# Nanobody edits at the interface with a DUF1398 protein

## The starting complex

The target is a bacterial DUF1398 domain-containing protein, and the binder is a 112-residue nanobody. All structures and binding outcomes here come from prediction; none has been measured.

Target sequence: MFTLDQINDIHKRLGKQASLPEYLKALNAIGVENYYSFIADGHSEYFGKHNQKIVSPPTHKIFTIADKSSRKSMLKHLSLHEQGKTDYFEMSQGLADSGIEKWAFDTNKMTISYYDKQGHALLVEGIE

Starting nanobody: EVQLVESGGGLVQAGGSLRLSCVASGITLRGNLNAWYRQPPGNERDWVATIFIGFIRYADSVKGRFTVSRDNAKNTLYLQMNSLEPEDTATYYCWDGRHKIWGQGTLVTVSS

Backbone model:
């Protein structure tokens, strides 16, 4: 059984030497198979075997998630962030306006996915 | 031919700024995990920053001073380095995680 303290310790330890694959492998090694970050308030959910679930606290005030999603709008906001034109919170507001509820790491498949409120994956990318 | 080519290094006084570029050829950077590393003289190669779709991370030593970005239309990775300190002196390398390739590096020297 993994704990939030173990997850936070991995973050601290790898924050100086983190390749993203190394971080995800460390999470997998303690039993975390999926890691979701929710756009509305920035809280995270960590899932493992035997239906284990751990929830981290919110990190910001509530953004309203649009009911209708737009893949085009989502990709625009991700691109602006990649170009350095927006910070994380500005990007997150744009994703919320685009109808994106959460993004998720799959530590077994080594992927990131962006989901709307209906559970549709609008973007799936390999991390390696 | 697949390669990453860094540029923009040079000599700069402490407190100054430089912008490094890493141009990819033979591969497309879009969607890939890319990173900057640096190797100070006589030391190991240290991680500096990572960029991936919606995910940007920095080493504690550069957080707030360095900014990584990527222009997919130009197939180019950037590192904006502000408030440079002598401890930032190193050869800077770009990395593409999908293809597991390094650039040849660009030297940055920060003088007192």

Numbering runs sequentially along each chain and follows no antibody scheme. In the starting model, the binder's CDR2 residues F52, I53 and F55 lie against target helix residues L20 and L78 and strand residues including F105, I112 and Y114. CDR1 residue L33 covers target L20 and P21, while framework W47 meets target K16, Q17 and A18. Framework R70 and N72 form polar bonds with target E82, and CDR3 residue R98 shares a backbone hydrogen bond with the target's terminal E128.

Each mutant is made from, and compared with, the best design so far, called the template.

## CDR2 and its flanking loops

F55I is predicted to boost binding. The phenylalanine touches target L20 and F105, whereas the isoleucine lies against the strand residues W103, F105 and I112. Binder I53 also gains a backbone hydrogen bond to target E82. A compact, branched side chain seems to fit this hydrophobic surface better than a flat ring, and the edit enters the template.

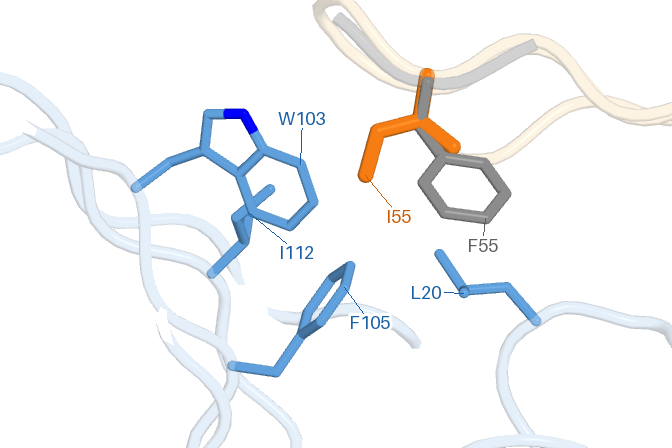
F55I beside target L20, W103, F105 and I112, with the old side chain gray, the new one orange and target residues blue. Only one of the repeated predictions is pictured each time, with dashes for its possible hydrogen bonds; the text goes by what most predictions agree on, which may be fewer bonds.

F52Y/R98L scores far below the template. Before the edits, F52 contacts target I112, E125 and I127, and R98 only grazes target E128. The mutant cannot be placed reliably on the target. Burying a tyrosine hydroxyl may be costly, as may removing a positive charge near a glutamate, but the two effects are not separated.

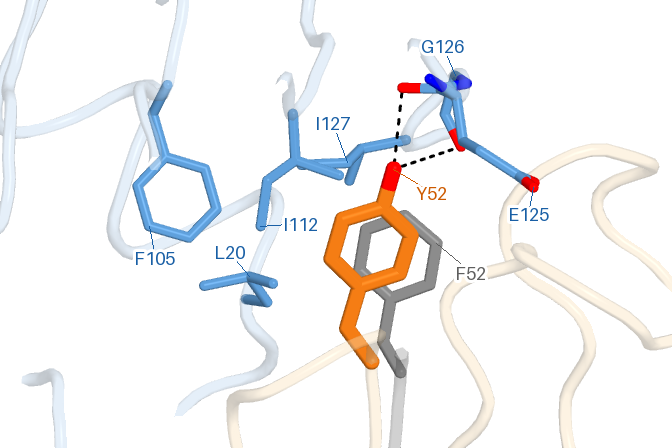
F52Y with target L20, F105, I112, E125, G126 and I127.

L33P/I53T is predicted to be very harmful, and no dependable binding arrangement emerges. In the template, L33 covers target L20, P21 and I127. I53 rests against target I112, Y114 and E125, with backbone hydrogen bonds to E82 and Y114. Proline constrains the backbone and threonine offers less hydrophobic surface, so either could be responsible.

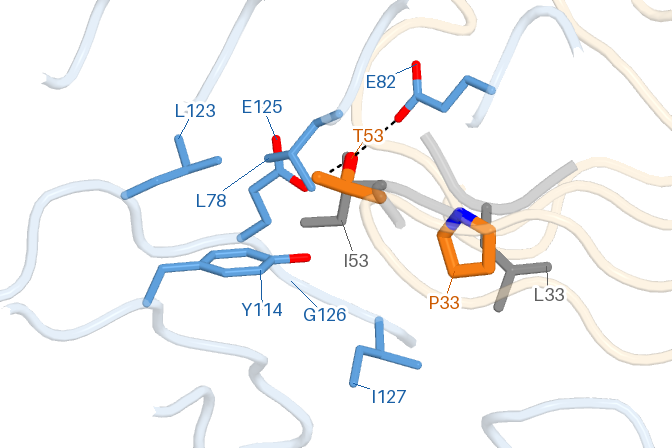
L33P/I53T with target L78, E82, Y114, L123, E125, G126 and I127.

F52L/G54N is predicted to bind much better. Leucine keeps the contacts with target I112 and I127 and exchanges E125 for L20. Where G54 makes only glancing contact, asparagine settles against target L78, M91 and Y114 and hydrogen-bonds to Y114.

The neighbors adjust as well. Binder I53 gives up target I112 and its backbone bonds to E82 and Y114 but reaches L78, while binder I55 and R57 pick up target L20 and Y23, respectively. Filling the space beside the glycine and trimming the ring at 52 may both help. The pair is carried forward together.

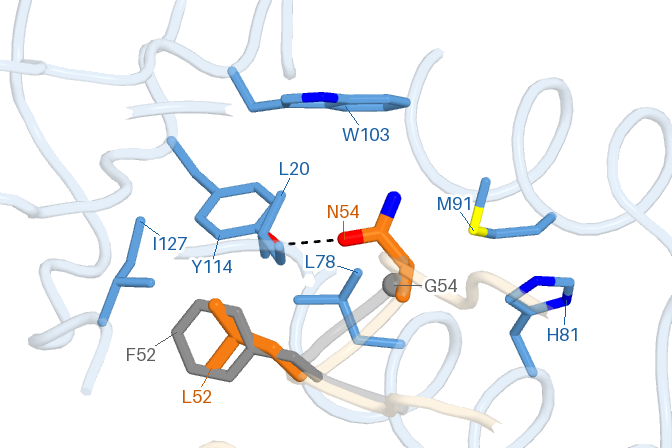
F52L/G54N among target L20, L78, H81, M91, W103, Y114 and I127.

## CDR3 at the target's terminus

R98P is predicted to diminish binding sharply. In the current template, R98 has a backbone hydrogen bond with target E128. Proline still touches E128, but the bond is gone, consistent with its lack of an amide hydrogen and its restricted geometry. Farther away, binder D60 loses its backbone bond with target K16, and binder W47 gains a contact there. R98 is retained.

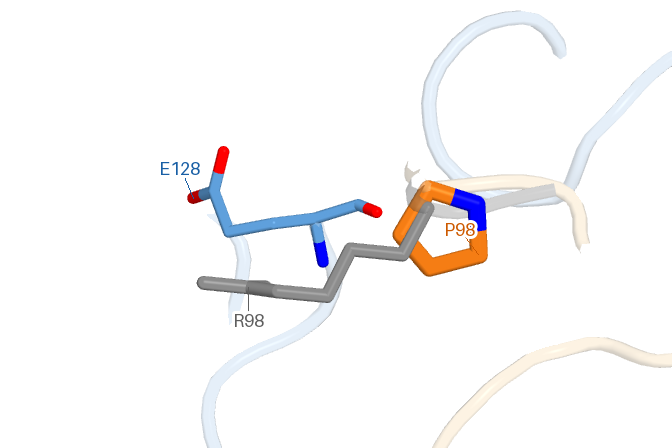
R98P beside target E128, with the old binder laid onto the new pose.

## The CDR2 tip and CDR1

I53N scores far below the template. Isoleucine lies against target L78, Y114 and E125, and with asparagine the model finds no convincing placement. The two side chains are similar in size, so this single edit points to a need for hydrophobic character at 53.

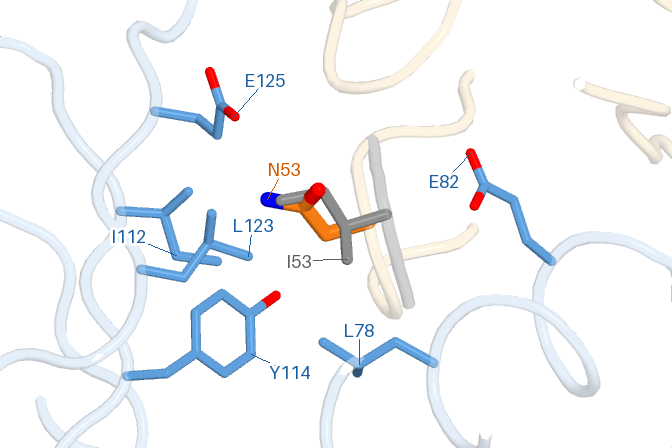
I53N with target L78, E82, I112, Y114, L123 and E125, the mutant laid onto the earlier design's pose.

R30G/I56L is predicted to be helpful and becomes the template. Position 30 has no persistent target contact with either residue, and position 56 only brushes target H81 before and after. Elsewhere, binder T50 gains a hydrogen bond to target S19, binder D60 moves its backbone bond from target K16 to G15, and binder I55 loses target L20. Contacts at the edited sites do not explain the gain, which may be indirect.

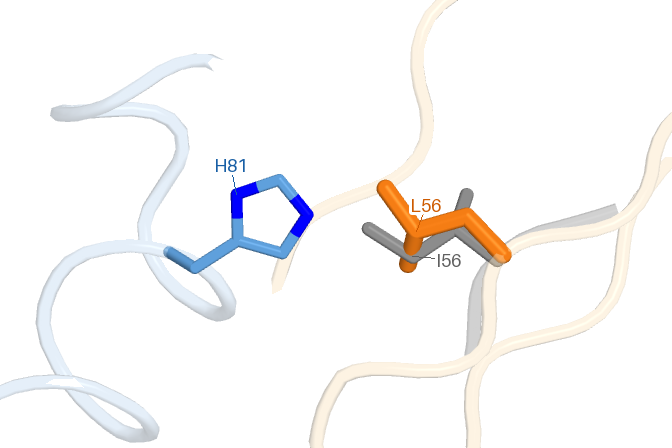
I56L beside target H81.

For G31E/N54S, predicted binding is much worse and the docking is uncertain. G31 sits at the fringe of target E125 and G126, so glutamate would bring bulk and a like charge near E125. Serine may be too short to reproduce N54's contacts with target L78 and M91 and its hydrogen bond to Y114. Neither edit can be blamed alone.

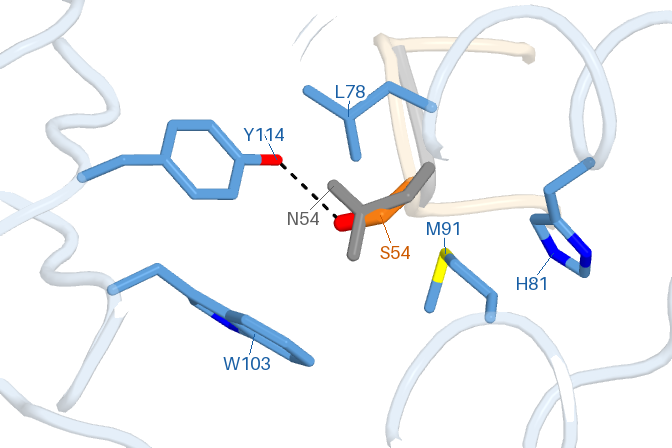
N54S with target L78, H81, M91, W103 and Y114.

## The rim of the interface

A59L/G97R is predicted to be harmless, scoring about level with the template. Leucine shifts the contact at 59 from target K16 to Q17. G97 hardly reaches target E128, while arginine forms a salt bridge with it and touches target P21. However, the arginine also approaches the positive target K25, and binder K100 loses its own salt bridge to E128. These gains and losses plausibly cancel, and the edits are not kept.

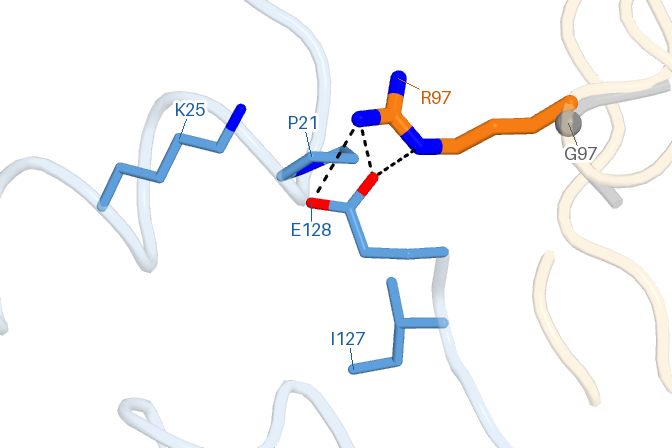
G97R with target P21, K25, I127 and E128.

## The L20 patch and the helix around E82

L33I/L52S is predicted to be strongly harmful, leaving no well-defined complex. Both leucines contact target L20, with L33 also covering P21 and L52 reaching I112 and I127. Serine would strip much of the nonpolar cover from this patch, although the altered branching at 33 may contribute too.

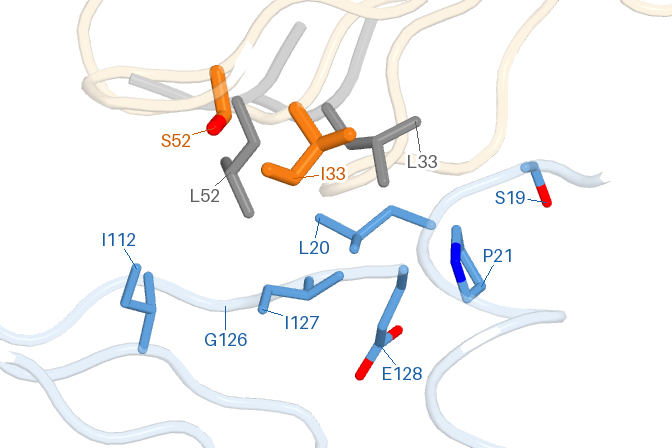
L33I/L52S with target S19, L20, P21, I112, G126, I127 and E128.

I53R/R57Q scores far below the template, and the nanobody docks differently. Position 53 leaves target L78, Y114 and E125, its arginine instead touching F89 and forming salt bridges with D87 and E90. R57 lies along target L20 and Y23 and hydrogen-bonds to the A18 backbone, whereas Q57 contacts target K61 and bonds to its backbone. The new polar pairings apparently do not make up for the original site.

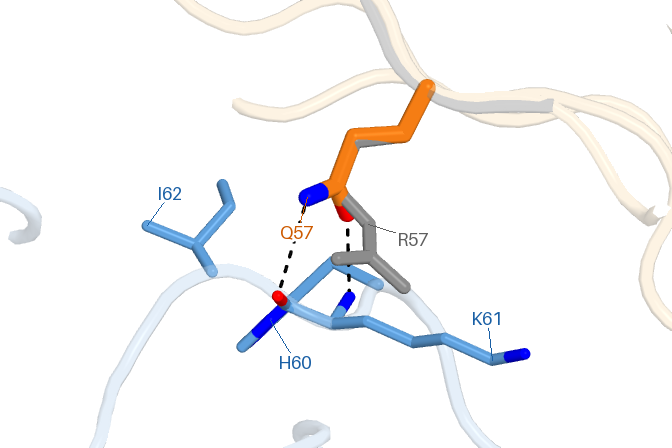
R57Q near target H60, K61 and I62, with the old binder laid onto the new pose.

I51L is predicted to bind worse. Both residues contact target E82, and the visible loss is remote: the backbone bond between binder D60 and target G15. Isoleucine's branching may help hold CDR2 in shape, but the local contacts offer no explanation.

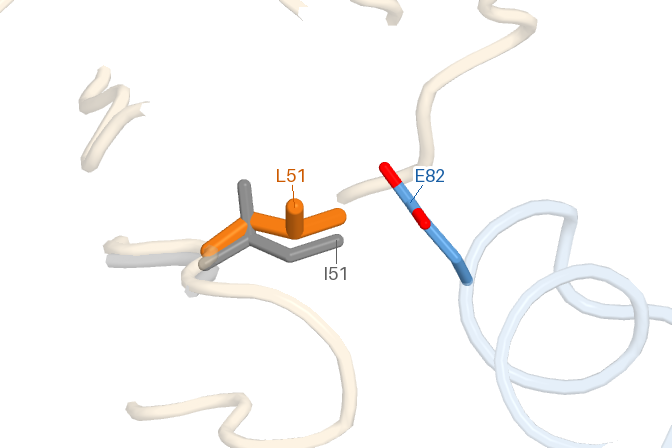
I51L beside target E82.

## The strand surface and the S19 loop

With I55L/K100N, predicted binding is greatly diminished and no arrangement is trustworthy. The template's I55 contacts target W103, F105 and I112, and K100 forms a salt bridge with target E128. Asparagine removes that charge pairing, while leucine changes the shape presented to the strands. Their separate costs are unknown.

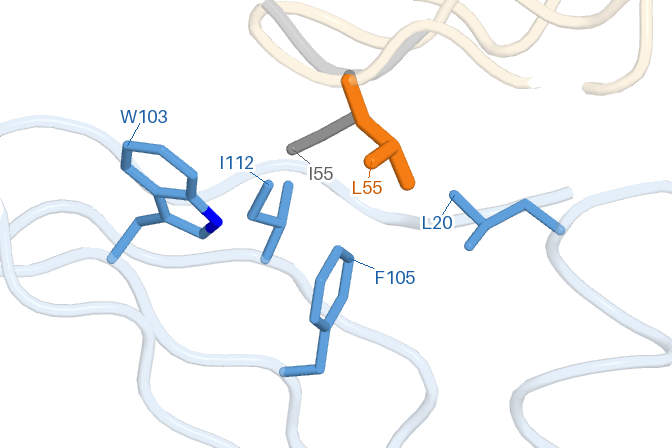
I55L with target L20, W103, F105 and I112, the mutant laid onto the earlier design's pose.

G31S/T50Y scores far below the template. Serine turns the faint contact of G31 into a firmer one with target E125. Tyrosine replaces T50's hydrogen bond to target S19 with contacts to L14 and L20. Meanwhile, binder W47 loses target S19, and binder R57 loses both target L20 and its bond to the A18 backbone. The ring appears to crowd out its neighbors.

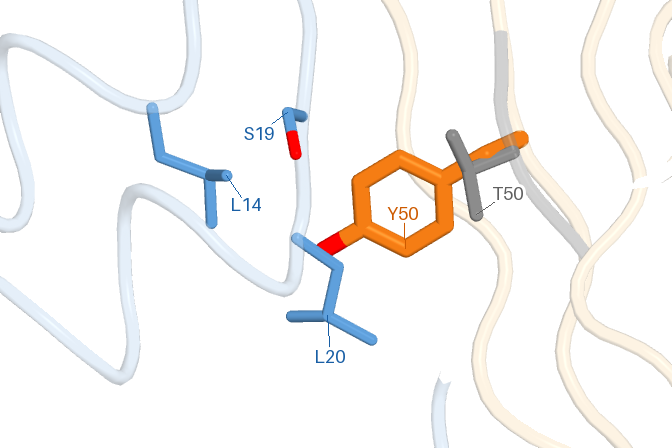
T50Y with target L14, S19 and L20.

L33I/I55M is predicted to bind much worse. Isoleucine at 33 still covers target L20 and P21, and methionine at 55 keeps target W103 and F105 but misses I112. The hydrogen bonds from binder T50 to target S19 and from binder D60 to target G15 also disappear. Both edits preserve hydrophobicity, which suggests that shape matters at one or both positions.

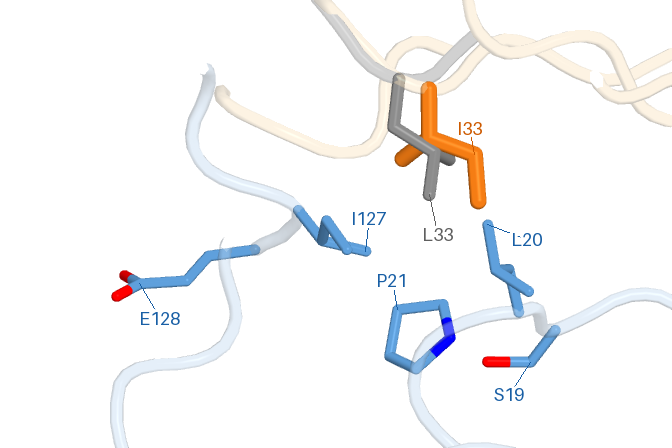
L33I with target S19, L20, P21, I127 and E128.

L52W/R57M is predicted to be highly harmful, and the nanobody shifts on the target. Tryptophan keeps target I127 and adds G126, but loses the leucine's contacts with L20 and I112. Methionine keeps target L20 and reaches W103 and F105, giving up Y23 and the bond to the A18 backbone.

Binder L56 now rests against target H81, but binder W47 loses target A18 and S19, and binder T50 loses its bond to S19. An oversized ring, the missing arginine or both may displace the binder from this loop.

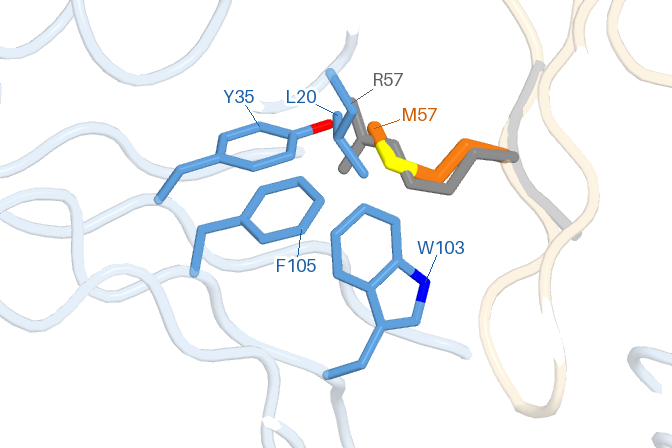
R57M with target L20, Y35, W103 and F105, the old binder laid onto the new pose.

T50Y alone is predicted to diminish binding. Tyrosine touches target S19 and L20 but lacks the threonine's hydrogen bond to S19. Binder W47 again loses target S19, and binder R57 again loses target L20 and the A18 bond, which ties these disruptions to the tyrosine. The drop is smaller than for G31S/T50Y, suggesting that G31S adds a cost in that combination.

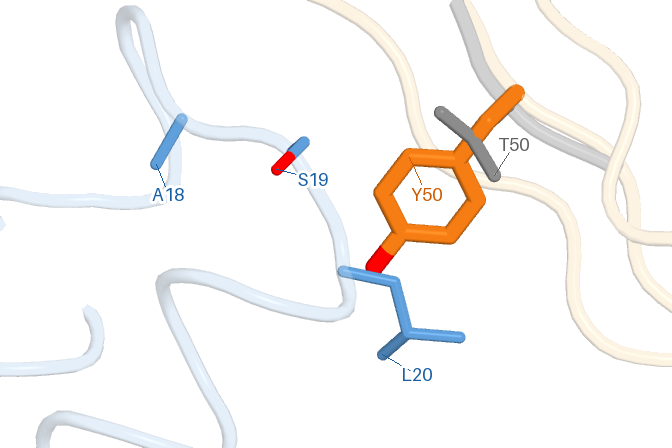
T50Y with target A18, S19 and L20.

## The Y114 site

I53D/N54G scores far below the template and adopts a different binding arrangement. Both original residues contact target L78 and Y114, with I53 also reaching E125 and N54 reaching M91 and hydrogen-bonding to Y114. Neither replacement keeps a consistent target contact. Aspartate would put a negative charge in a largely nonpolar site near E125, and glycine removes the adjoining side chain, so both probably weaken the CDR2 tip.

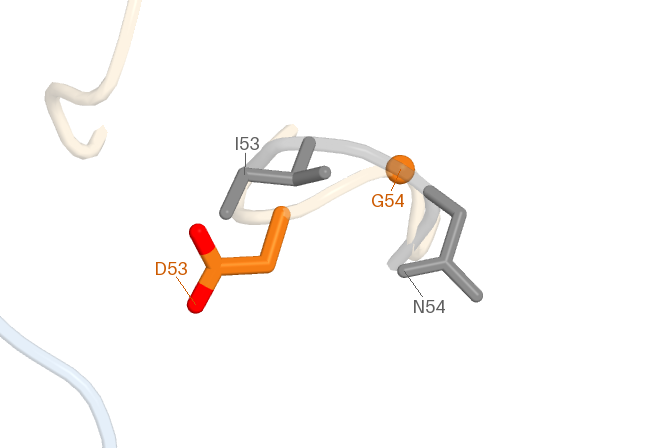
I53D/N54G with the old binder laid onto the new pose and no target residue close enough to be drawn.

## What the target favors

The best design carries R30G/F52L/G54N/F55I/I56L. It is predicted to bind much better than the starting nanobody, and its interface is modelled with confidence.

Final nanobody: EVQLVESGGGLVQAGGSLRLSCVASGITLGGNLNAWYRQPPGNERDWVATILINILRYADSVKGRFTVSRDNAKNTLYLQMNSLEPEDTATYYCWDGRHKIWGQGTLVTVSS

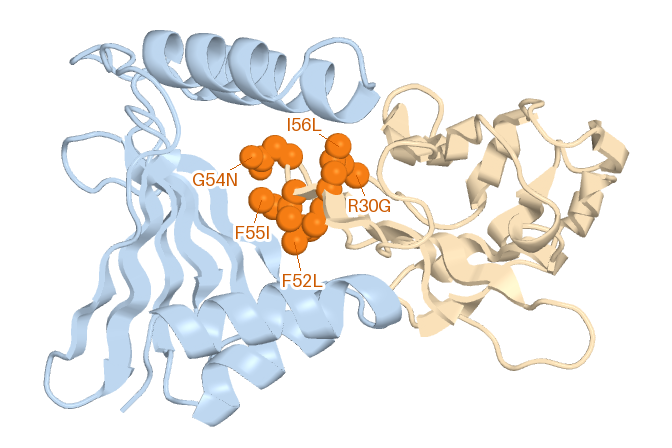
The final complex, with the target pale blue, the binder pale orange and side chains that differ from the start as orange spheres.

The predictions favor an interface centered on CDR2, with medium-sized aliphatic side chains. Binder L52 covers target L20, I112 and I127; I53 meets L78, Y114 and E125; and I55 fits against W103, F105 and I112. Binder N54 adds a compact polar group that bonds to target Y114, and L33 covers target L20 and P21. Single edits support isoleucine at 51, 53 and 55, while the evidence for 33, 52 and 54 comes from paired edits.

Around this core, the models favor keeping the polar attachments. These link binder T50 to target S19, R57 to the A18 backbone, D60 to the G15 backbone, R70 and N72 to E82, and K100 to E128. Another positive charge near target E128 brings no predicted gain in the pair tested.

The predictions argue against polar or charged residues at binder position 53, tyrosine at 50 and proline at 98. With less certainty, they also disfavor aromatic or very small residues at 52, shorter ones at 54 and replacing G31. Even exchanges among isoleucine, leucine and methionine at 33, 51 and 55 occur in lower-scoring mutants, so this surface appears to need the right shape as well as hydrophobicity.